Engineer: The target is a SWIM-type domain-containing protein from Claviceps, possibly just one domain of it, and the binder is a nanobody.

Target sequence: MRFVTAIIPIFFTYATALDRSCACNSLTPGSPWVYNWELTKYTCRHNYASAANYDSGSGRCIPNRGLMVFDQFQNDCIQAGTKDGFYRYNEDETVDTSQKLWVHYASATCD

Starting nanobody: DVQLVESGGGLVQPGGSLRLSCAASGFTLSYAPMSWFRQAPGKEREFIGAIRSRSDTTYYADSEKGRFTISRDNSKNTLYLQMNSLRPEDTAVYYCAAAVVDPGSGGRTQNYWGQGTLVTVSS

Folding the sequences together gives this model.
């Protein structure tokens, strides 16, 4: 069995999840983890332009088909949020490149 | 229906150790990013550390590096804070917090806090 032997403890913890949408969270020391809509929107559009849409009603990144891959989406939140930087969007949905943003730590929640 | 309950606080001598628990109900703890804080009387709330969702990756405040360890037991739906080499300055109420998807608000993540557990480090 090609897939069973490669994943020992983590597989049992995460094997049953159905991830129909995902969001990025951020943490600055001094505050708890919070939903970060700006990071979620940026990550969704930057990394998933052809595969998912940012839904402004729910504030989550929703795949056009199927399910999100949790580890990939979390890594994308972390990459944009803590390494590359990200941008806000203007009211007209254009990217506001006047200020690049970072967060101290990032994670994902998928549901 | 989401609830966090801290326990394990008490009186301990300097140099001692204590393990705090944060029991979760109403959600699967391993799917939520979580964090520990403390607040001493008359002081601002202080970040201790955090853990990512579905991962054992942890982050710690520089002041606590090496003394405190965050872990969780998914079978008990419980987060832990192991505190070693305790000092009187560690006296505080300790809180856990979780960012949980709230099904009633269209799937947005909401913050939940426990009630806190008192740790007193005194000779």
């Amino acid at each position: 069995m090609r897939f069973v032997t490669a994943i020992i403890p983590i597989f049992f913890t995460y094997a049953t999840a159905l991830d129909r949408s995902c969001a990025c969270n951020s943490l600055t020391p001094g505050s708890p983890w919070v939903y970060n809509w700006e990071l979620t929107k940026y990550t969704c559009r930057h990394n998933y332009a052809s595969a998912a849409n940012y839904d402004s009603g729910s504030g989550r990144c929703i795949p056009n088909r199927g399910l999100m891959v949790f580890d990939q989406f979390q890594n994308d939140c972390i990459q944009a949020g803590t390494k590359d930087g990200f941008y806000r969007y203007n009211e007209d949905e254009t990217v506001d490149t006047s200020q690049k943003l970072w967060v101290h730590y990032a994670s994902a929640t998928c549901d | 229906d989401v609830q966090l309950v801290e326990s394990g606080g008490g009186l301990v001598q300097p140099g001692g150790s204590l393990r705090l628990s944060c029991a979760a109900s109403g959600f699967t703890l391993s799917y939520a990013p979580m964090s520990w804080f403390r607040q001493a009387p008359g002081k601002e709330r202080e970040f201790i550390g955090a853990i990512r969702s579905r991962s054992d990756t942890t982050y710690y405040a520089d002041s606590e590096k090496g003394r405190f360890t965050i872990s969780r037991d998914n079978s008990k739906n419980t987060l832990y804070l192991q505190m070693n080499s305790l000092r009187p300055e560690d006296t505080a109420v300790y809180y856990c917090a979780a960012a949980v998807v709230d099904p009633g608000s269209g799937g947005r993540t909401q913050n939940y806090w426990g009630q806190g557990t008192l740790v007193t480090v005194s000779s």

Where does the nanobody sit?

Analyst: It covers a target loop running from P29 to Y35, nearby strand residues from Y105 to C110, and a helical patch carrying F70, Q74 and I78. Its three variable loops, CDR1 to CDR3, all take part, as does its framework. Numbering runs sequentially along each chain and follows no antibody scheme. All the structures and binding effects discussed here are computed, not measured.

Engineer: Taking that nanobody as the baseline, what does A50→I do in CDR2?

Analyst: Computed binding goes down sharply. The binder's A50 rests against target W33, and with isoleucine there the complex cannot be placed reliably. A larger, branched side chain may crowd the tryptophan, though no dependable structure confirms that.

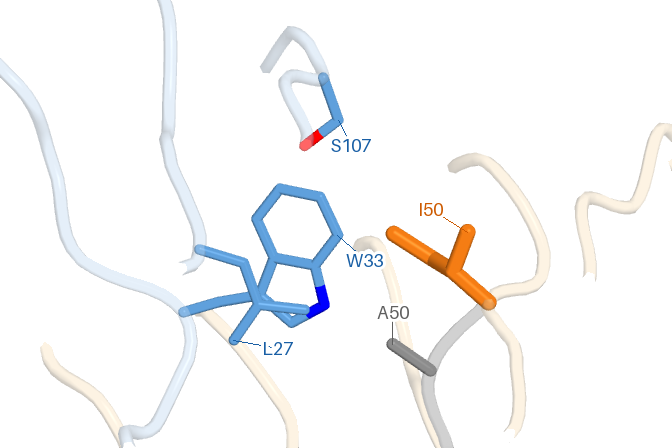
A50→I near target L27, W33 and S107, with the old side chain gray, the new one orange and target residues blue. Only one of the repeated predictions is pictured each time, with dashes for its possible hydrogen bonds; the text follows the consensus of the predictions, so the two can differ.

Engineer: What about R52→K in the same loop?

Analyst: That design scores far below the baseline. Arginine lies against target W33, I78 and S107, while the lysine version has no trustworthy binding geometry. Keeping the positive charge is evidently not enough to preserve the arrangement.

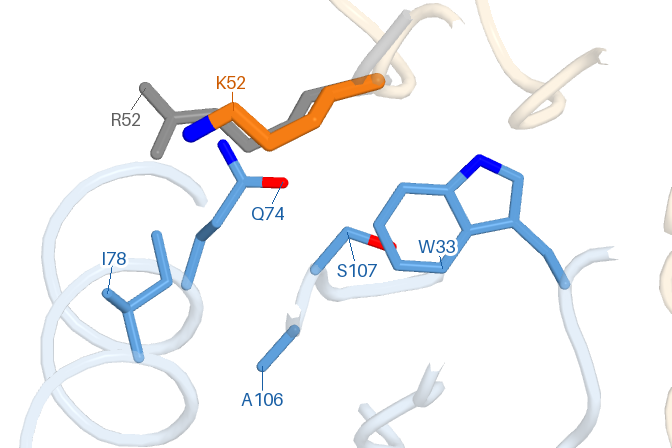
R52→K beside target W33, Q74, I78, A106 and S107.

Engineer: And P33→I in CDR1?

Analyst: The modelled interaction gets much weaker. Proline fits against target W33 and T109, and where isoleucine would sit is uncertain. Proline's compact ring restrains the backbone, so the change may disturb both the fit and the loop's shape.

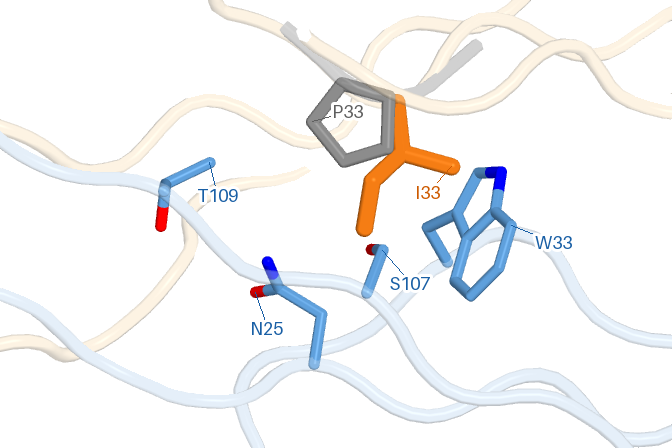
P33→I laid onto the earlier design's pose, with target N25, W33, S107 and T109.

Engineer: How does R108→T in CDR3 fare?

Analyst: It is expected to reduce affinity. Arginine hydrogen-bonds to the backbone of target G57 and touches target S58. Threonine may be too short to reach them, but the predicted placement is too uncertain to tell.

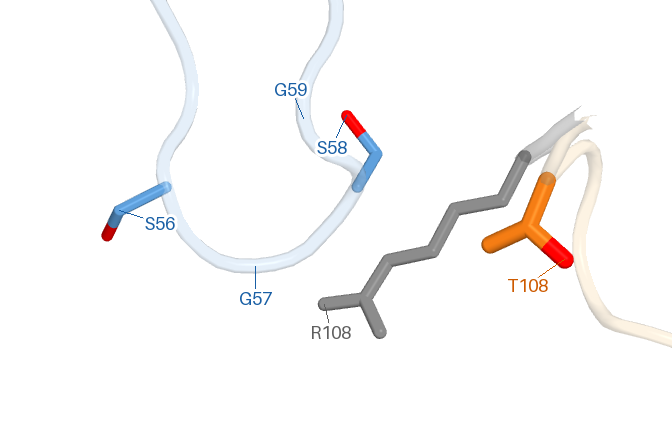
R108→T next to target S56, G57, S58 and G59.

Engineer: What happens with R52→A?

Analyst: Computed binding goes up, and this design becomes the baseline. Alanine gives up arginine's packing and only grazes target Q74 and S107. The binder's S53 loses one hydrogen bond to target Q74 but gains contact with target F70, and the binder's T109 gains a hydrogen bond to the backbone of target Y35. Since lysine fares so poorly, one reading is that a long, charged side chain is awkward here and a small one lets its neighbours settle.

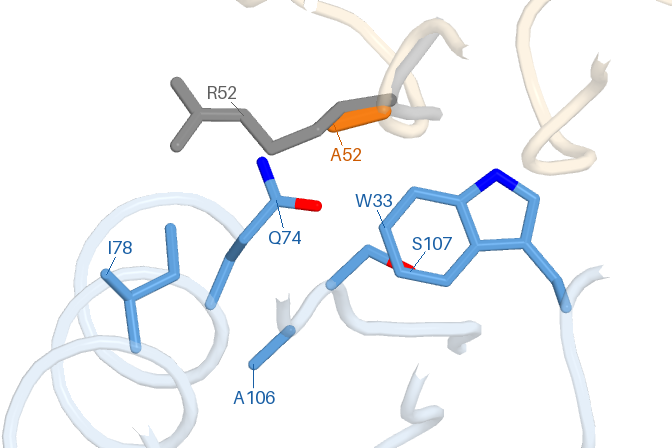
R52→A beside target W33, Q74, I78, A106 and S107.

Engineer: With A52 carried forward, what does M34→N do in CDR1?

Analyst: It scores below the baseline. The backbone hydrogen bond to target W33 survives, but CDR3 loses its hydrogen bonds to target R60 and Y35 and its contact with target T109. This position usually points into a nanobody's core, so a polar replacement may unsettle the loops from beneath.

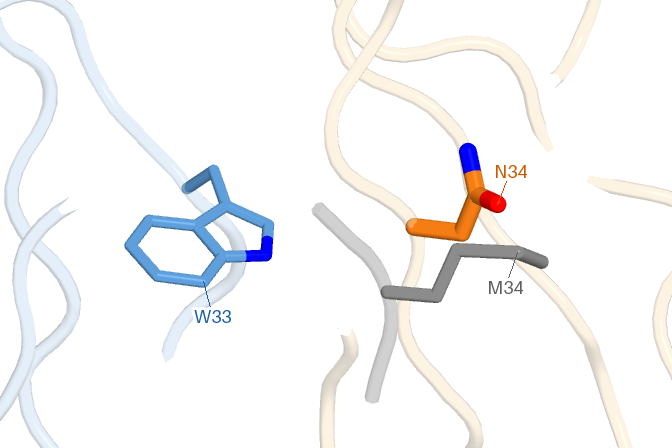
M34→N with target W33.

Engineer: And I51→Y in CDR2?

Analyst: Computed binding drops steeply. Either residue only brushes target W33. The binder's S55 gains a hydrogen bond to target Q74 while its S53 leaves target F70, a trade that hardly explains so large a loss. Tyrosine may be too bulky for a position that normally faces inward.

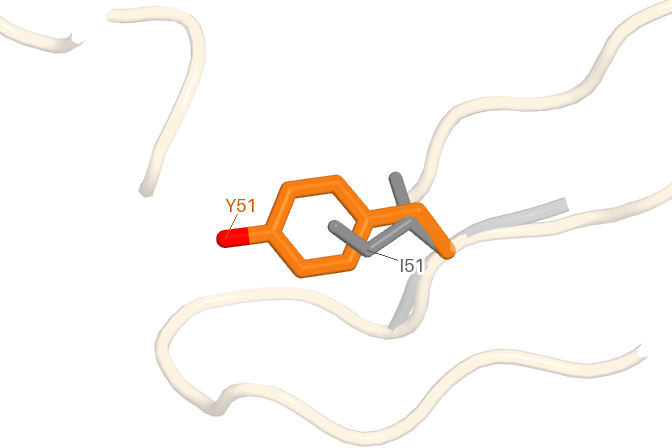
I51→Y, with no target residue close enough to be drawn.

Engineer: What comes of A99→F in CDR3?

Analyst: The modelled interaction gets stronger, so F99 joins A52 in the baseline. Alanine reaches only target W33, whereas phenylalanine lies against target N25, W33, V34 and Y35. The binder's P33 also picks up target S107. Binder R108 and T109 give up interactions with target Y35, and the latter with target T109 too, but the ring's broad coverage of this partly aromatic patch seems to outweigh that.

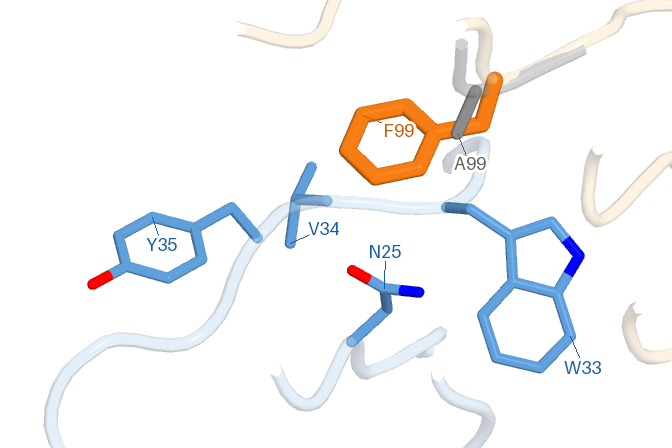
A99→F among target N25, W33, V34 and Y35.

Engineer: What about T109→L, in the binder's CDR3?

Analyst: Computed binding is essentially unchanged, and threonine stays. It skims target Y35, while leucine settles against target T109. The binder's P33 loses its own contact with that residue, so the gain and loss may cancel.

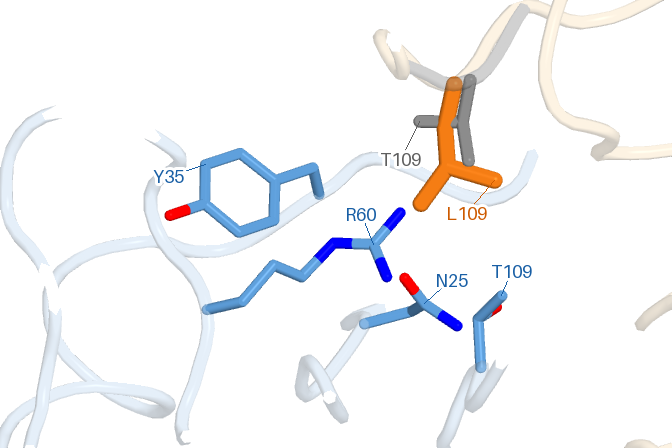
The binder's T109→L near target N25, Y35, R60 and T109.

Engineer: How does P33→L compare with the baseline?

Analyst: It scores far below it. Leucine still meets target W33 and S107 but loses target T109, and the nanobody shifts. Its framework makes new contacts with target W33 and L27, yet its M34 loses the backbone hydrogen bond to target W33 and its F37 leaves target G30 and S31. Together with the isoleucine result, this suggests that proline supplies a shape that larger hydrophobic residues cannot copy.

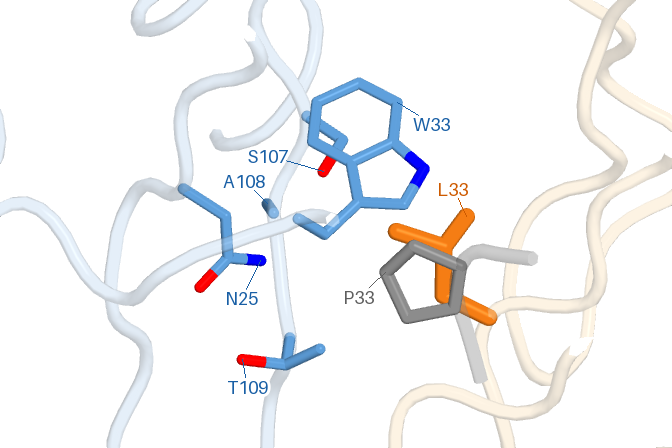
P33→L with target N25, W33, S107, A108 and T109.

Engineer: And S53→P in CDR2?

Analyst: Computed binding goes down. Proline keeps the backbone hydrogen bond to target Q74 and touches target F70, but serine's bond to the backbone of target A108 disappears. The binder's P33 also loses target S107 and T109. Proline cannot donate a hydrogen bond, which probably loosens the hold on that strand.

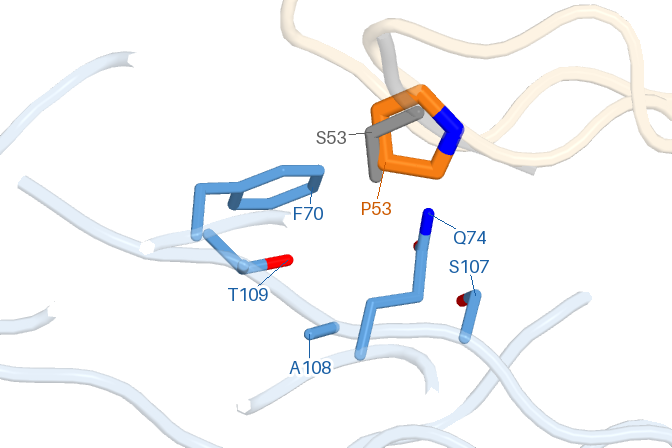
S53→P near target F70, Q74, S107, A108 and T109.

Engineer: What does T57→I do, further along CDR2?

Analyst: It is expected to enhance affinity, and I57 is carried forward with A52 and F99. Threonine has no consistent target contact, while isoleucine lightly touches Q74, N75 and I78 on the target's helix. Extra nonpolar surface near target I78 may help, though such faint contacts explain the gain only partly.

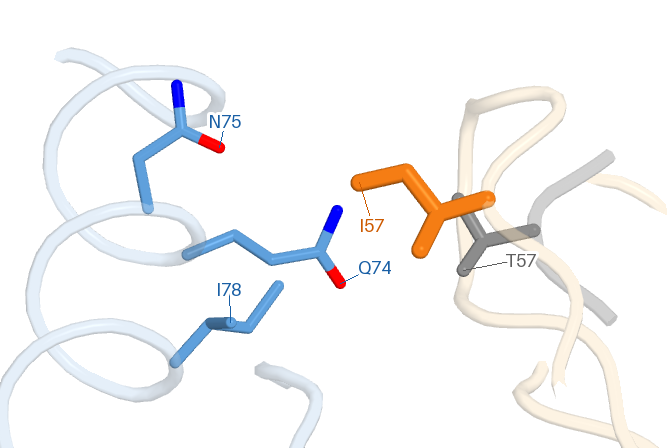
T57→I beside target Q74, N75 and I78.

Engineer: What about G26→Y in CDR1?

Analyst: The design scores about level with the baseline and is not kept. Neither residue makes lasting contact with the target. The binder's I57 sits more firmly on target I78, without a clear benefit.

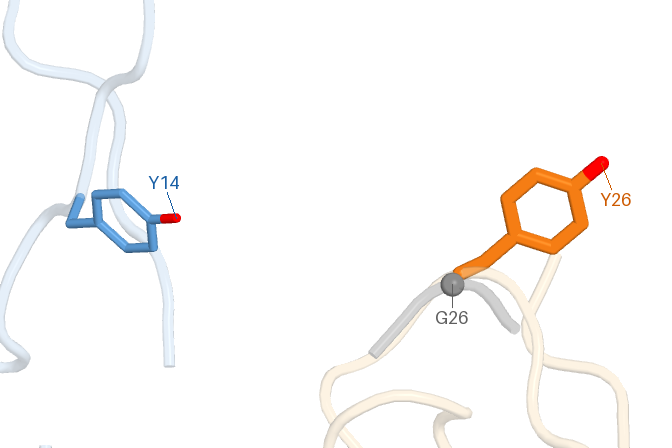
G26→Y with target Y14.

Engineer: And G26→A?

Analyst: The modelled interaction holds steady, so glycine remains. Alanine does not engage the target either. With small and large replacements both tolerated, this position appears to lie outside the working interface.

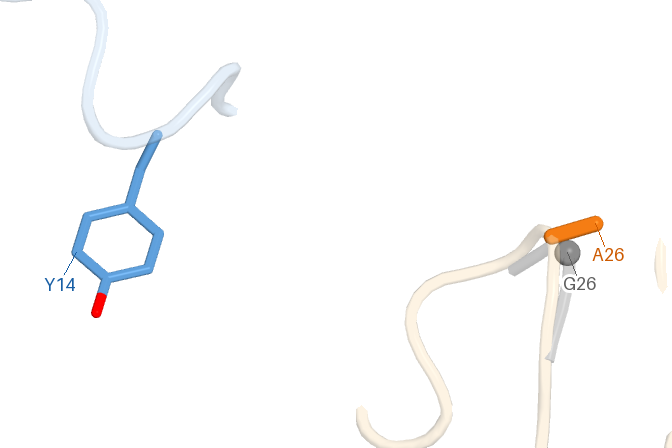
G26→A with target Y14.

Engineer: How does Y59→I in CDR2 turn out?

Analyst: Computed binding falls a long way. Both residues lie against target W33 and Y105, but isoleucine lacks tyrosine's hydrogen bond to the backbone of target A106. The binder's Y60 also loses its backbone bond to target Y105. Hydrophobic contact alone seems insufficient along this strand, where tyrosine offers both a ring and a hydroxyl.

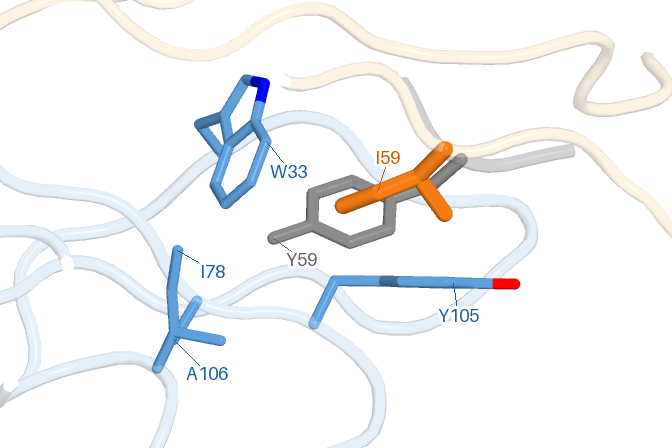
Y59→I among target W33, I78, Y105 and A106.

Engineer: What does F27→L do in CDR1?

Analyst: Predicted affinity stays about the same, and so does the baseline. Neither side chain has a stable target contact, and leucine presumably preserves enough of the hydrophobic packing within the nanobody.

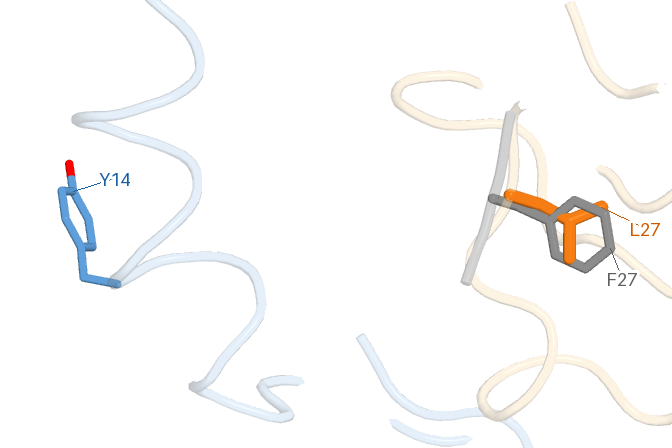
F27→L with target Y14.

Engineer: And R54→Y in CDR2?

Analyst: That change is expected to reduce affinity greatly. Arginine forms a salt bridge with target D19, lies against target F70 and hydrogen-bonds to the backbone of target C110. The tyrosine design yields no reliable arrangement, so its contacts are unknown, but losing the charge pair is a plausible cause.

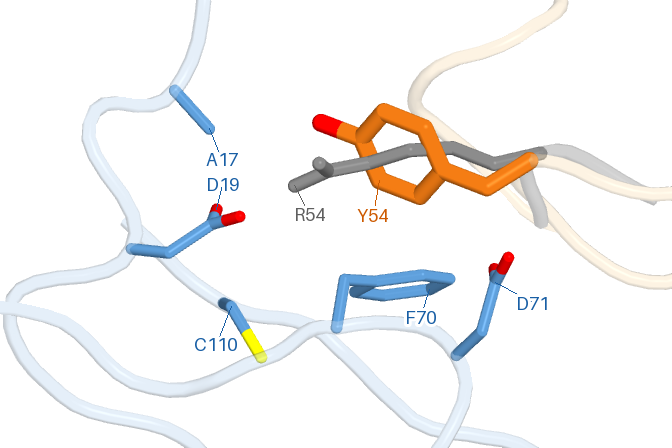
R54→Y laid onto the earlier design's pose, with target A17, D19, F70, D71 and C110.

Engineer: What happens with F99→I?

Analyst: The modelled interaction gets far weaker. Isoleucine reaches the same target residues, N25, W33, V34 and Y35, although the binder's N111 loses contact with target P32. That alone says little about the size of the drop. A flat aromatic ring probably fits this surface more closely than a branched chain does.

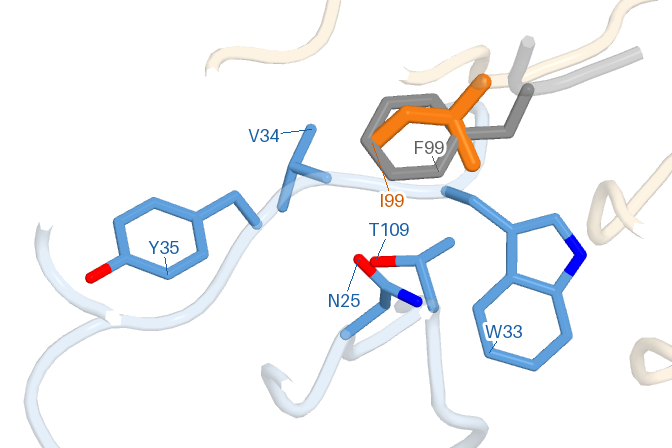
F99→I among target N25, W33, V34, Y35 and T109.

Engineer: Which design comes out best overall?

Analyst: The one carrying R52→A + T57→I + A99→F. It scores far above the starting nanobody, and its interface is predicted with confidence.

Final nanobody: DVQLVESGGGLVQPGGSLRLSCAASGFTLSYAPMSWFRQAPGKEREFIGAIASRSDITYYADSEKGRFTISRDNSKNTLYLQMNSLRPEDTAVYYCAAFVVDPGSGGRTQNYWGQGTLVTVSS

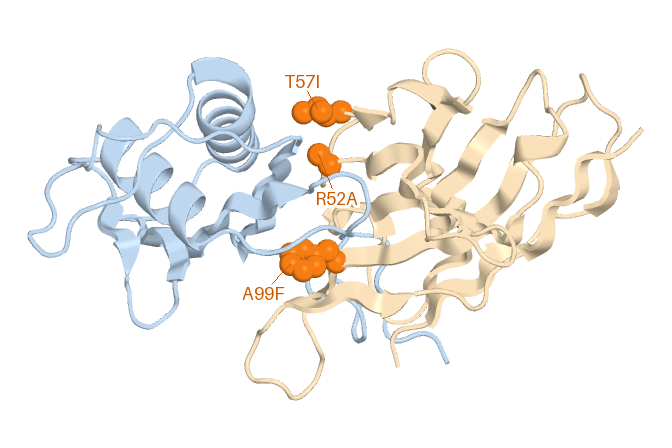
The whole final complex, with the target pale blue, the binder pale orange and the side chains that differ from the start as orange spheres.

Engineer: So what does this target want from a binder?

Analyst: The predictions favor a close fit around target W33. On the binder, that means proline at 33, a small residue such as alanine at 50, tyrosine at 59 to add a hydrogen bond to the target's strand, and phenylalanine at 99 to spread across the target's loop. Framework residues F37, F47 and W113 also contact that loop, though no design here tests them.

In CDR2 they favor arginine at 54 to pair with target D19, serine at 53 to bond to the backbone of target A108, alanine at 52, and isoleucine at 57 beside the target's helix. Binder positions 26, 27 and 109 tolerate the replacements tried but gain nothing from them.

Predicted binding suffers with branched aliphatic residues at binder positions 33, 50, 59 and 99, long basic ones at 52, proline at 53 and tyrosine at 54. The predictions also favor keeping the binder's R108, tested only in the starting design, and its M34 and I51, whose side chains probably support the loops from within.